User: The target is a glycosyltransferase from Photobacterium leiognathi.

Target sequence: MRKIELSVLISLYKGEKGLFLSDALSSIEVQTVQPDEVIIVHDGPLTEELYDTLNAWRCRLPIKDVILEKNVGLGFALNEGLKNANMT

Starting minibinder: DNSEIVMAVLVNGTLFEIELYSDGTVRIEEYDDNDLVFSAIYTLDELKEYADEEKEIVIEWIKELLKNQ

Predicted complex (target, then binder):
Amino acid sequence: MRKIELSVLISLYKGEKGLFLSDALSSIEVQTVQPDEVIIVHDGPLTEELYDTLNAWRCRLPIKDVILEKNVGLGFALNEGLKNANMT
Amino acid sequence: DNSEIVMAVLVNGTLFEIELYSDGTVRIEEYDDNDLVFSAIYTLDELKEYADEEKEIVIEWIKELLKNQ
């Protein structure tokens, strides 16, 4: 089995559904190749539904948070998350 | 903006950016050293036909995600 260095980044904003986030995280958990880190970028403040979902998964996946104080959009949010991936 | 979730997956230093759209299609973009080298939009049926060692990991995650929709 080949060793693969794997980081998963997910950008979330307050319009996202908790169920979809849960499905995304579940799809990662069931994979044969597990990520070394799951970076969750908070693109501005999130909903209680999203926070509750994330908290339920913190013990099951290697989640790291990158918190942005305001919504800045997909490309910028992912770039901020990438700065935290693999410690450069 | 009709995307529902945006993911990025870094596989052995190769970045794949994934946008899932509300119509059940997905855009996959591949970056090599910050340069966009691949971009395409797929349906689930089209994804079943794609095989690449690094994309296989990403594609399998997307397939599982779409089944849960």
């Amino acid at each position: 089995m080949r060793k693969i260095e794997l980081s998963v980044l997910i950008s979330l904003y307050k319009g996202e559904k908790g169920l979809f986030l849960s499905d995304a995280l579940s799809s990662i958990e069931v994979q044969t190749v597990q990520p070394d880190e799951v970076i969750i970028v908070h693109d501005g403040p999130l909903t209680e539904e999203l926070y509750d979902t994330l908290n339920a998964w913190r013990c099951r996946l290697p989640i790291k948070d990158v918190i942005l104080e305001k919504n800045v959009g997909l490309g910028f949010a992912l770039n901020e998350g990438l700065k935290n991936a693999n410690m450069t | 903006d009709n995307s529902e979730i945006v993911m990025a997956v870094l596989v052995n230093g190769t970045l794949f950016e994934i946008e899932l759209y509300s119509d059940g299609t997905v855009r996959i973009e591949e970056y090599d050293d910050n340069d966009l080298v691949f971009s395409a939009i797929y349906t689930l049926d089209e994804l079943k036909e794609y095989a690449d060692e690094e994309k296989e990991i990403v594609i399998e995650w997307i397939k599982e995600l779409l089944k849960n929709q």

Model: All structures and binding effects here are computed, not measured.

User: Is changing the binder's glutamate 60 to asparagine bad news for binding?

Model: No, it is predicted to be neither good nor bad. Glu60, on helix 2, only grazes the target's Gln31, and asparagine makes no lasting contact. The starting design remains the template, the best design so far, on which each mutant is built.

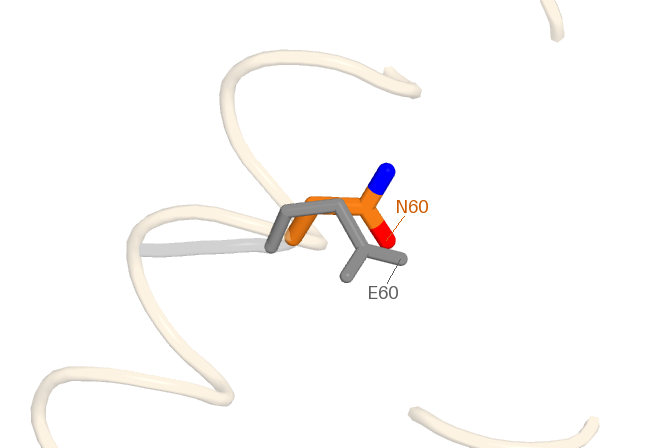
Glutamate 60 to asparagine, with the old side chain gray and the new one orange; target residues, otherwise blue, are too distant to appear. Throughout, dashed lines are the polar contacts of just the one model drawn; the text counts only contacts that most of the models share.

User: Would leucine 10 to glutamate, isoleucine 57 to aspartate and tryptophan 61 to phenylalanine loosen the binder's grip?

Model: Yes, its predicted grip loosens greatly. In the template, Leu10 on strand 1 pairs backbones with target Ser7, while on helix 2, Ile57 meets target Ile4 and Trp61 covers target Leu6, Val8 and Gln31. The mutant cannot be placed reliably. Charges may suit this largely oily surface poorly, but no substitution is isolated.

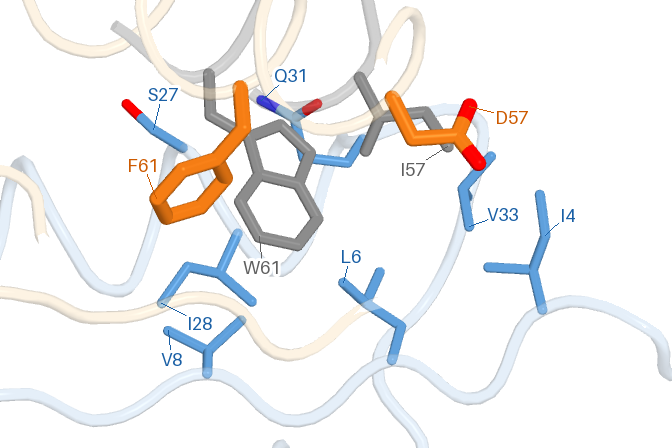
Tryptophan 61 to phenylalanine and isoleucine 57 to aspartate, with target Ile4, Leu6, Val8 and Gln31.

User: I need a binder at least as good as the template. Does tyrosine 42 to glutamate clear that bar?

Model: Yes, it roughly matches the template in prediction, but is not kept. Neither residue at this strand 4 position steadily touches the target.

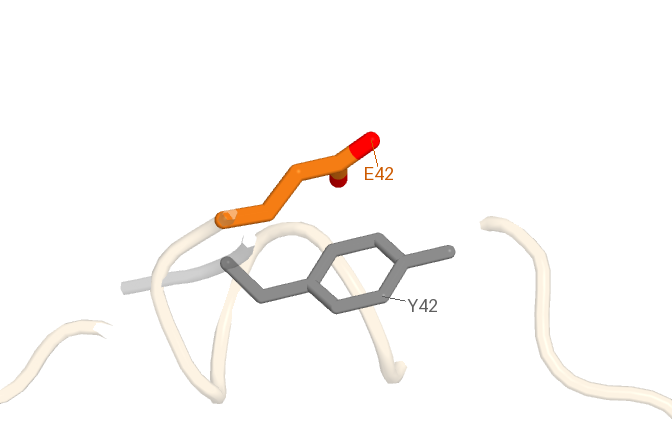
Tyrosine 42 to glutamate, with no target residue nearby.

User: Are alanine 8 to phenylalanine, leucine 10 to threonine and glutamate 60 to leucine bad news?

Model: Yes, predicted binding is worse. The template's Ala8 and Leu10 form backbone hydrogen bonds with target Leu9 and Ser7. A bulky ring might disrupt that strand pairing, though the mutant's placement is too uncertain to tell.

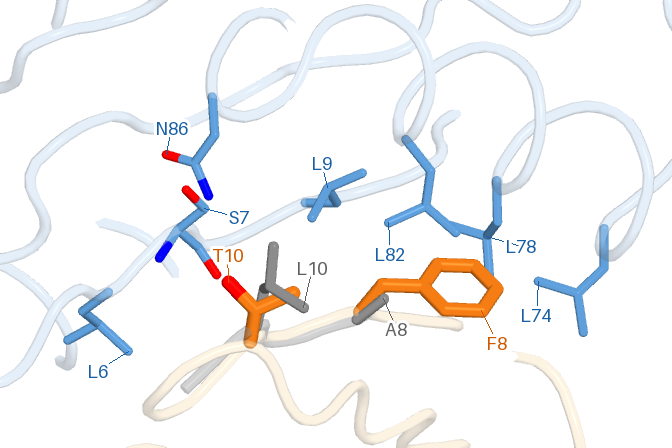
Alanine 8 to phenylalanine and leucine 10 to threonine, with target Ser7, Leu9, Leu78 and Leu82.

User: Would glutamate 53 to aspartate, isoleucine 57 to valine and leucine 65 to methionine cost any grip?

Model: No, the modelled grip stays about the same, so the template stands. Along helix 2, position 53 remains out of contact, position 57 trades target Ile4 for Val33, and Met65 rests on target Ala24 and Ser27 as leucine does.

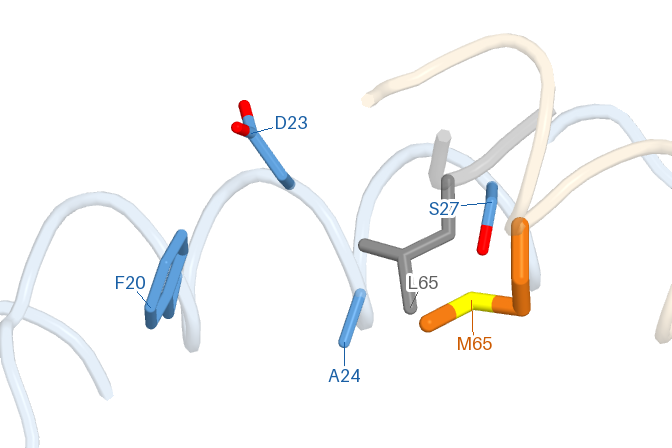
Leucine 65 to methionine, with target Phe20, Asp23, Ala24 and Ser27.

User: Does asparagine 68 to aspartate measure up to the template?

Model: Yes, it is predicted to match the template, without replacing it. This helix 2 position exchanges packing against target Asp23 for a hydrogen bond to target Ser27, apparently an even trade.

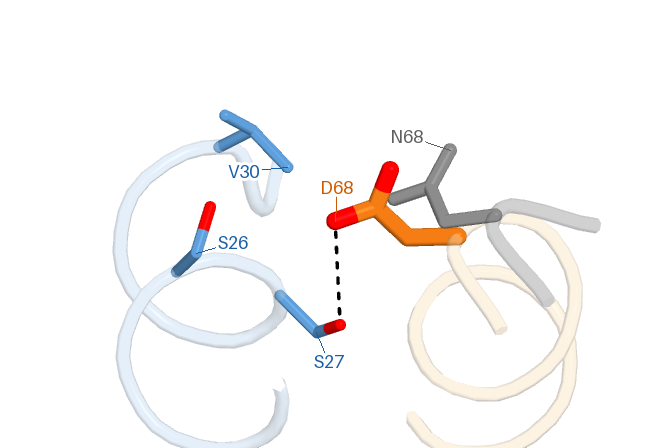
Asparagine 68 to aspartate, with target Ser26, Ser27 and Val30.

User: Are glutamate 4 to histidine, isoleucine 5 to serine and valine 9 to serine bad for binding?

Model: Yes, the prediction is far worse. On the template's strand 1, Ile5 lies against target Phe20, Glu4 skims that ring, and Val9 brushes target Leu6 and Val8. Small polar serines probably cover these hydrophobic residues poorly, but no dependable bound structure emerges to confirm it.

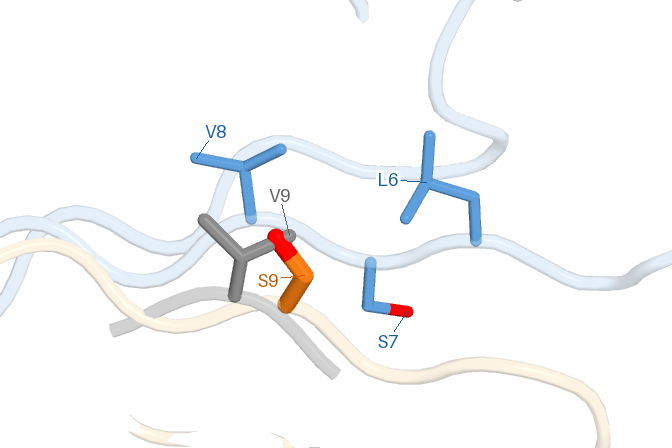
Valine 9 to serine, with target Leu6, Ser7 and Val8.

User: With valine 9 to methionine, leucine 20 to isoleucine and leucine 65 to isoleucine, would the binder lose grip?

Model: No, its predicted grip tightens, and this mutant becomes the template. The longer Met9 settles against target Leu6 and Val8, which valine hardly reaches. Ile65 keeps target Ala24 and makes a backbone hydrogen bond to target Ser27, while position 20, on strand 2, stays off the interface. Better hydrophobic coverage may help, though the credit cannot be divided.

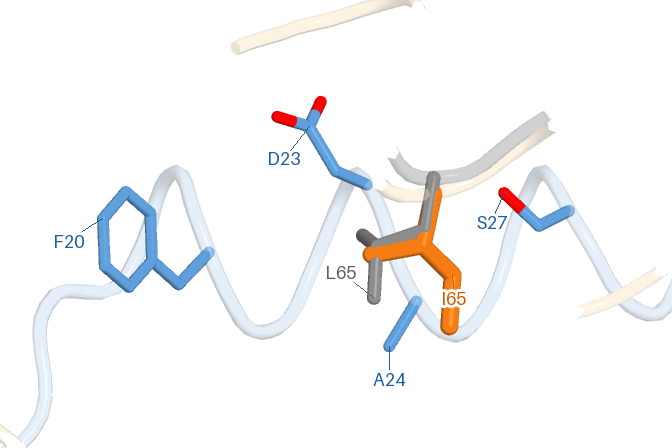
Leucine 65 to isoleucine, with target Phe20, Asp23, Ala24 and Ser27.

User: Do aspartate 1 to threonine, glutamate 4 to lysine and alanine 8 to leucine clear the new bar?

Model: No, predicted binding falls far short. Binder positions 1 and 4 still make little or no contact, and Leu8 retains alanine's contacts with target Leu9 and Leu78. Ile65 loses its hydrogen bond to target Ser27. Crowding at position 8 is possible, but the contacts hardly explain so large a drop.

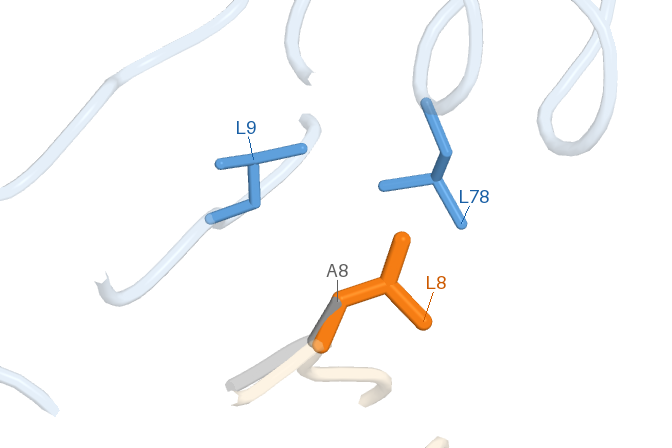
Alanine 8 to leucine, with target Leu9 and Leu78.

User: Is tryptophan 61 to isoleucine bad news?

Model: No, it is good news for predicted binding, and Ile61 joins the template. Tryptophan contacts target Val8, Ser27 and Ile28, whereas isoleucine contacts Ile28 and Gln31. The binder's Ile57 shifts from target Ile4 to Gln31, and its Ile65 gains packing against target Ser27. A smaller hydrophobic side chain may let helix 2 sit more snugly.

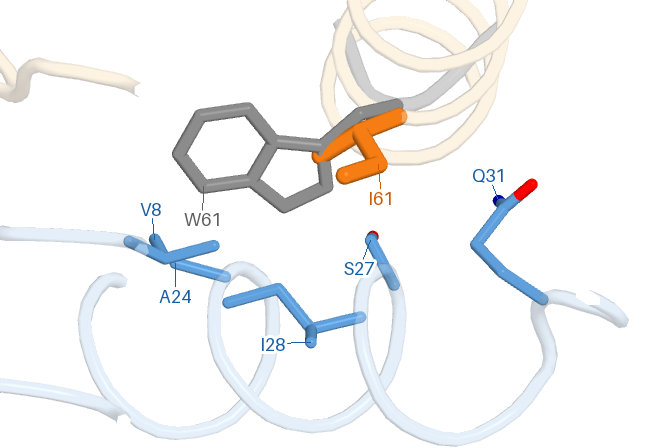
Tryptophan 61 to isoleucine, with target Val8, Ser27, Ile28 and Gln31.

User: Would isoleucine 61 to histidine weaken the hold?

Model: Yes, the computed hold weakens, so Ile61 stays. Histidine still meets target Ile28 and Gln31, but binder Leu10 loses packing against target Ser7 and Leu82, and binder Ile57 leaves Gln31. A polar ring seems to seat the binder less well.

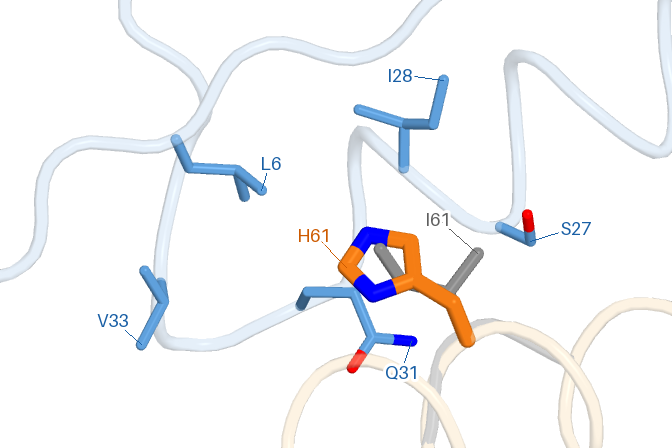
Isoleucine 61 to histidine, with target Leu6, Ile28 and Gln31.

User: Is a mutant with isoleucine 5 to arginine, valine 6 to glutamate and glutamate 64 to glutamine at least as good as the template?

Model: Yes, it comes out level in prediction, and the template is unchanged. Arg5 gains a salt bridge with target Glu16 and leans on target Phe20. Glu6 lies against target Leu74 and Leu78 but lacks valine's backbone hydrogen bond to target Ser11. Gln64 keeps target Ser27 and Val30. Gains and losses may cancel.

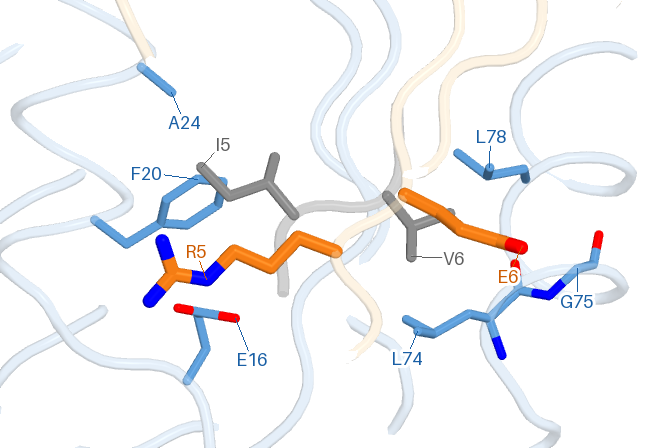
Valine 6 to glutamate and isoleucine 5 to arginine, with target Glu16, Phe20, Leu74 and Leu78.

User: Do alanine 8 to valine, glutamate 17 to isoleucine and glutamate 64 to histidine spell trouble?

Model: Yes, binding is expected to suffer. Val8 keeps target Leu9 but loses Leu78, and Ile17, on strand 2, gives up faint contacts with target Leu78, Asn79 and Leu82. Binder Leu10 and Leu15 also leave Leu82, while His64 keeps glutamate's partners. Poorer coverage of that target helix may be responsible.

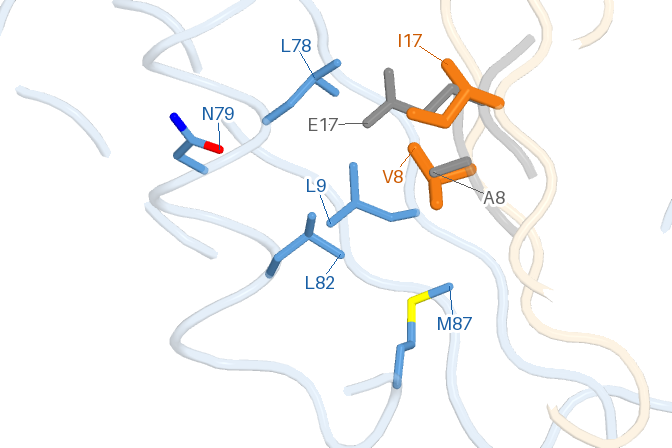
Alanine 8 to valine and glutamate 17 to isoleucine, with target Leu9, Leu78, Asn79 and Leu82.

User: Would the grip slip with glutamate 4 to leucine, glutamate 17 to glutamine and glutamate 60 to asparagine?

Model: No, the predicted grip is much the same, and nothing carries forward. Leu4 picks up target Phe20 without evident benefit, while binder positions 17 and 60 remain at the fringe of the interface.

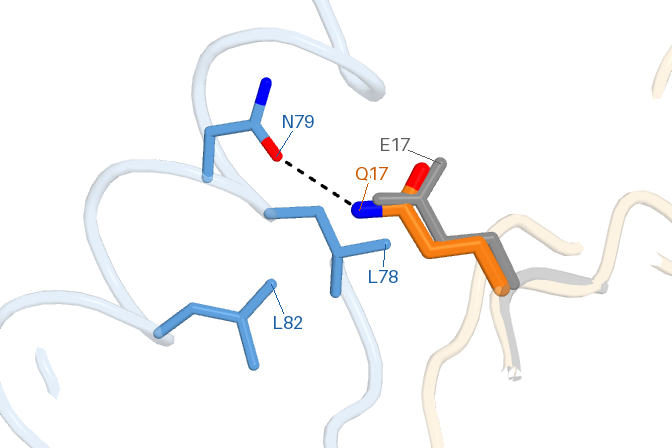
Glutamate 17 to glutamine, with target Leu78, Asn79 and Leu82.

User: Do isoleucine 5 to arginine, glutamate 60 to asparagine and glutamate 64 to glutamine meet the template's standard?

Model: Yes, this mutant surpasses it in prediction and becomes the template. Where isoleucine makes only glancing contact, Arg5 presses against target Phe20 and forms a salt bridge with target Glu16, despite the target's positive Lys17 nearby. Positions 60 and 64 keep their contacts, and binder Gln69 gains a hydrogen bond to target Asp23. Arg5 and Gln64 bring no gain alongside Glu6, so retaining Val6 may matter, although Asn60 also differs.

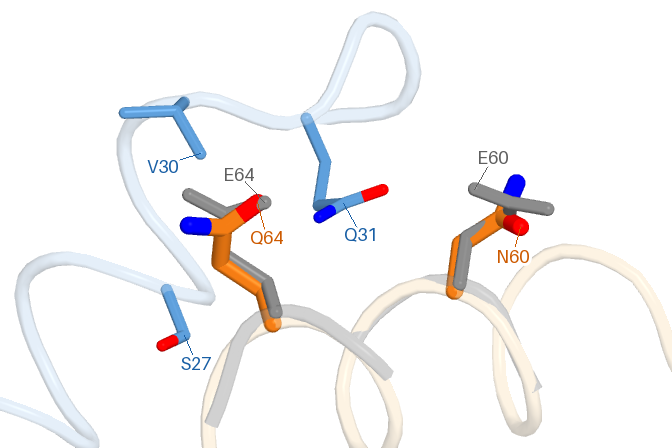
Glutamate 64 to glutamine and glutamate 60 to asparagine, with target Ser27, Val30 and Gln31.

User: Are valine 11 to alanine, asparagine 68 to aspartate and glutamine 69 to tyrosine bad news?

Model: Yes, very bad news for predicted binding. Asp68 loses asparagine's hydrogen bond to target Ser27 and puts a negative charge beside target Asp23. The terminal Tyr69 loses glutamine's bond to Asp23 and most contact with target Phe20, while Ala11 on strand 1 no longer brushes target Ile4. Repulsion may contribute, but Asp68 alone is neutral in the starting design, so it cannot simply take the blame.

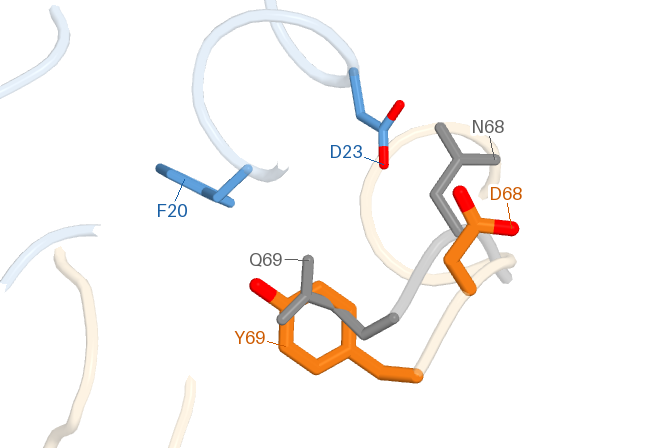
Asparagine 68 to aspartate and glutamine 69 to tyrosine, with target Phe20 and Asp23.

User: Which design is best overall?

Model: The template carrying Arg5, Met9, Ile20, Asn60, Ile61, Gln64 and Ile65. It is predicted to bind far better than the start, with a confidently modelled interface.

Its sequence: DNSERVMAMLVNGTLFEIEIYSDGTVRIEEYDDNDLVFSAIYTLDELKEYADEEKEIVINIIKQILKNQ

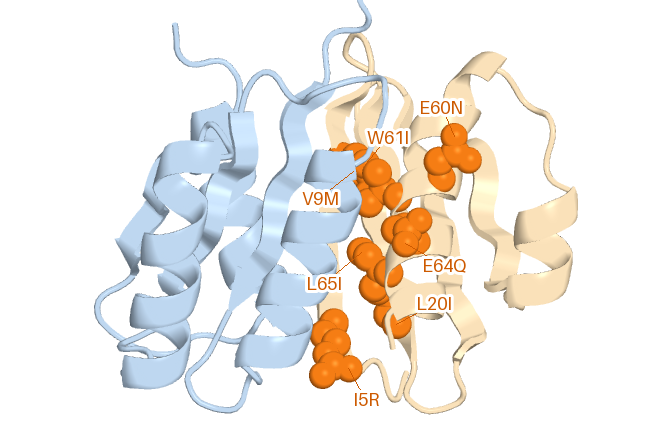
The final complex, with the target pale blue, the binder pale orange and substituted side chains as orange spheres.

User: What does this target want from a binder?

Model: The predictions favor a paired strand with a helix packed alongside. Binder Ala8, Leu10 and Asn12 form backbone hydrogen bonds with target Leu9, Ser7 and Glu5. Around them, the binder's hydrophobic Val6, Met7, Met9 and Leu15 cover target Leu74, Leu78, Ile10, Val8 and Leu82, while Arg5 offers a charge to target Glu16 and a long side chain to Phe20.

On the helix, they favor aliphatic side chains at 57, 61 and 65, against the target's stretch from Ala24 to Val33. The clearest case is position 61, where isoleucine beats both tryptophan and histidine. Neutral amides at 64, 68 and 69 suit the surface around target Asp23 and Ser27.

They argue against enlarging Ala8, placing serines at 5 and 9, putting acids at 10 and 57, or replacing both amides at 68 and 69, though each of those warnings comes from mutants with several substitutions.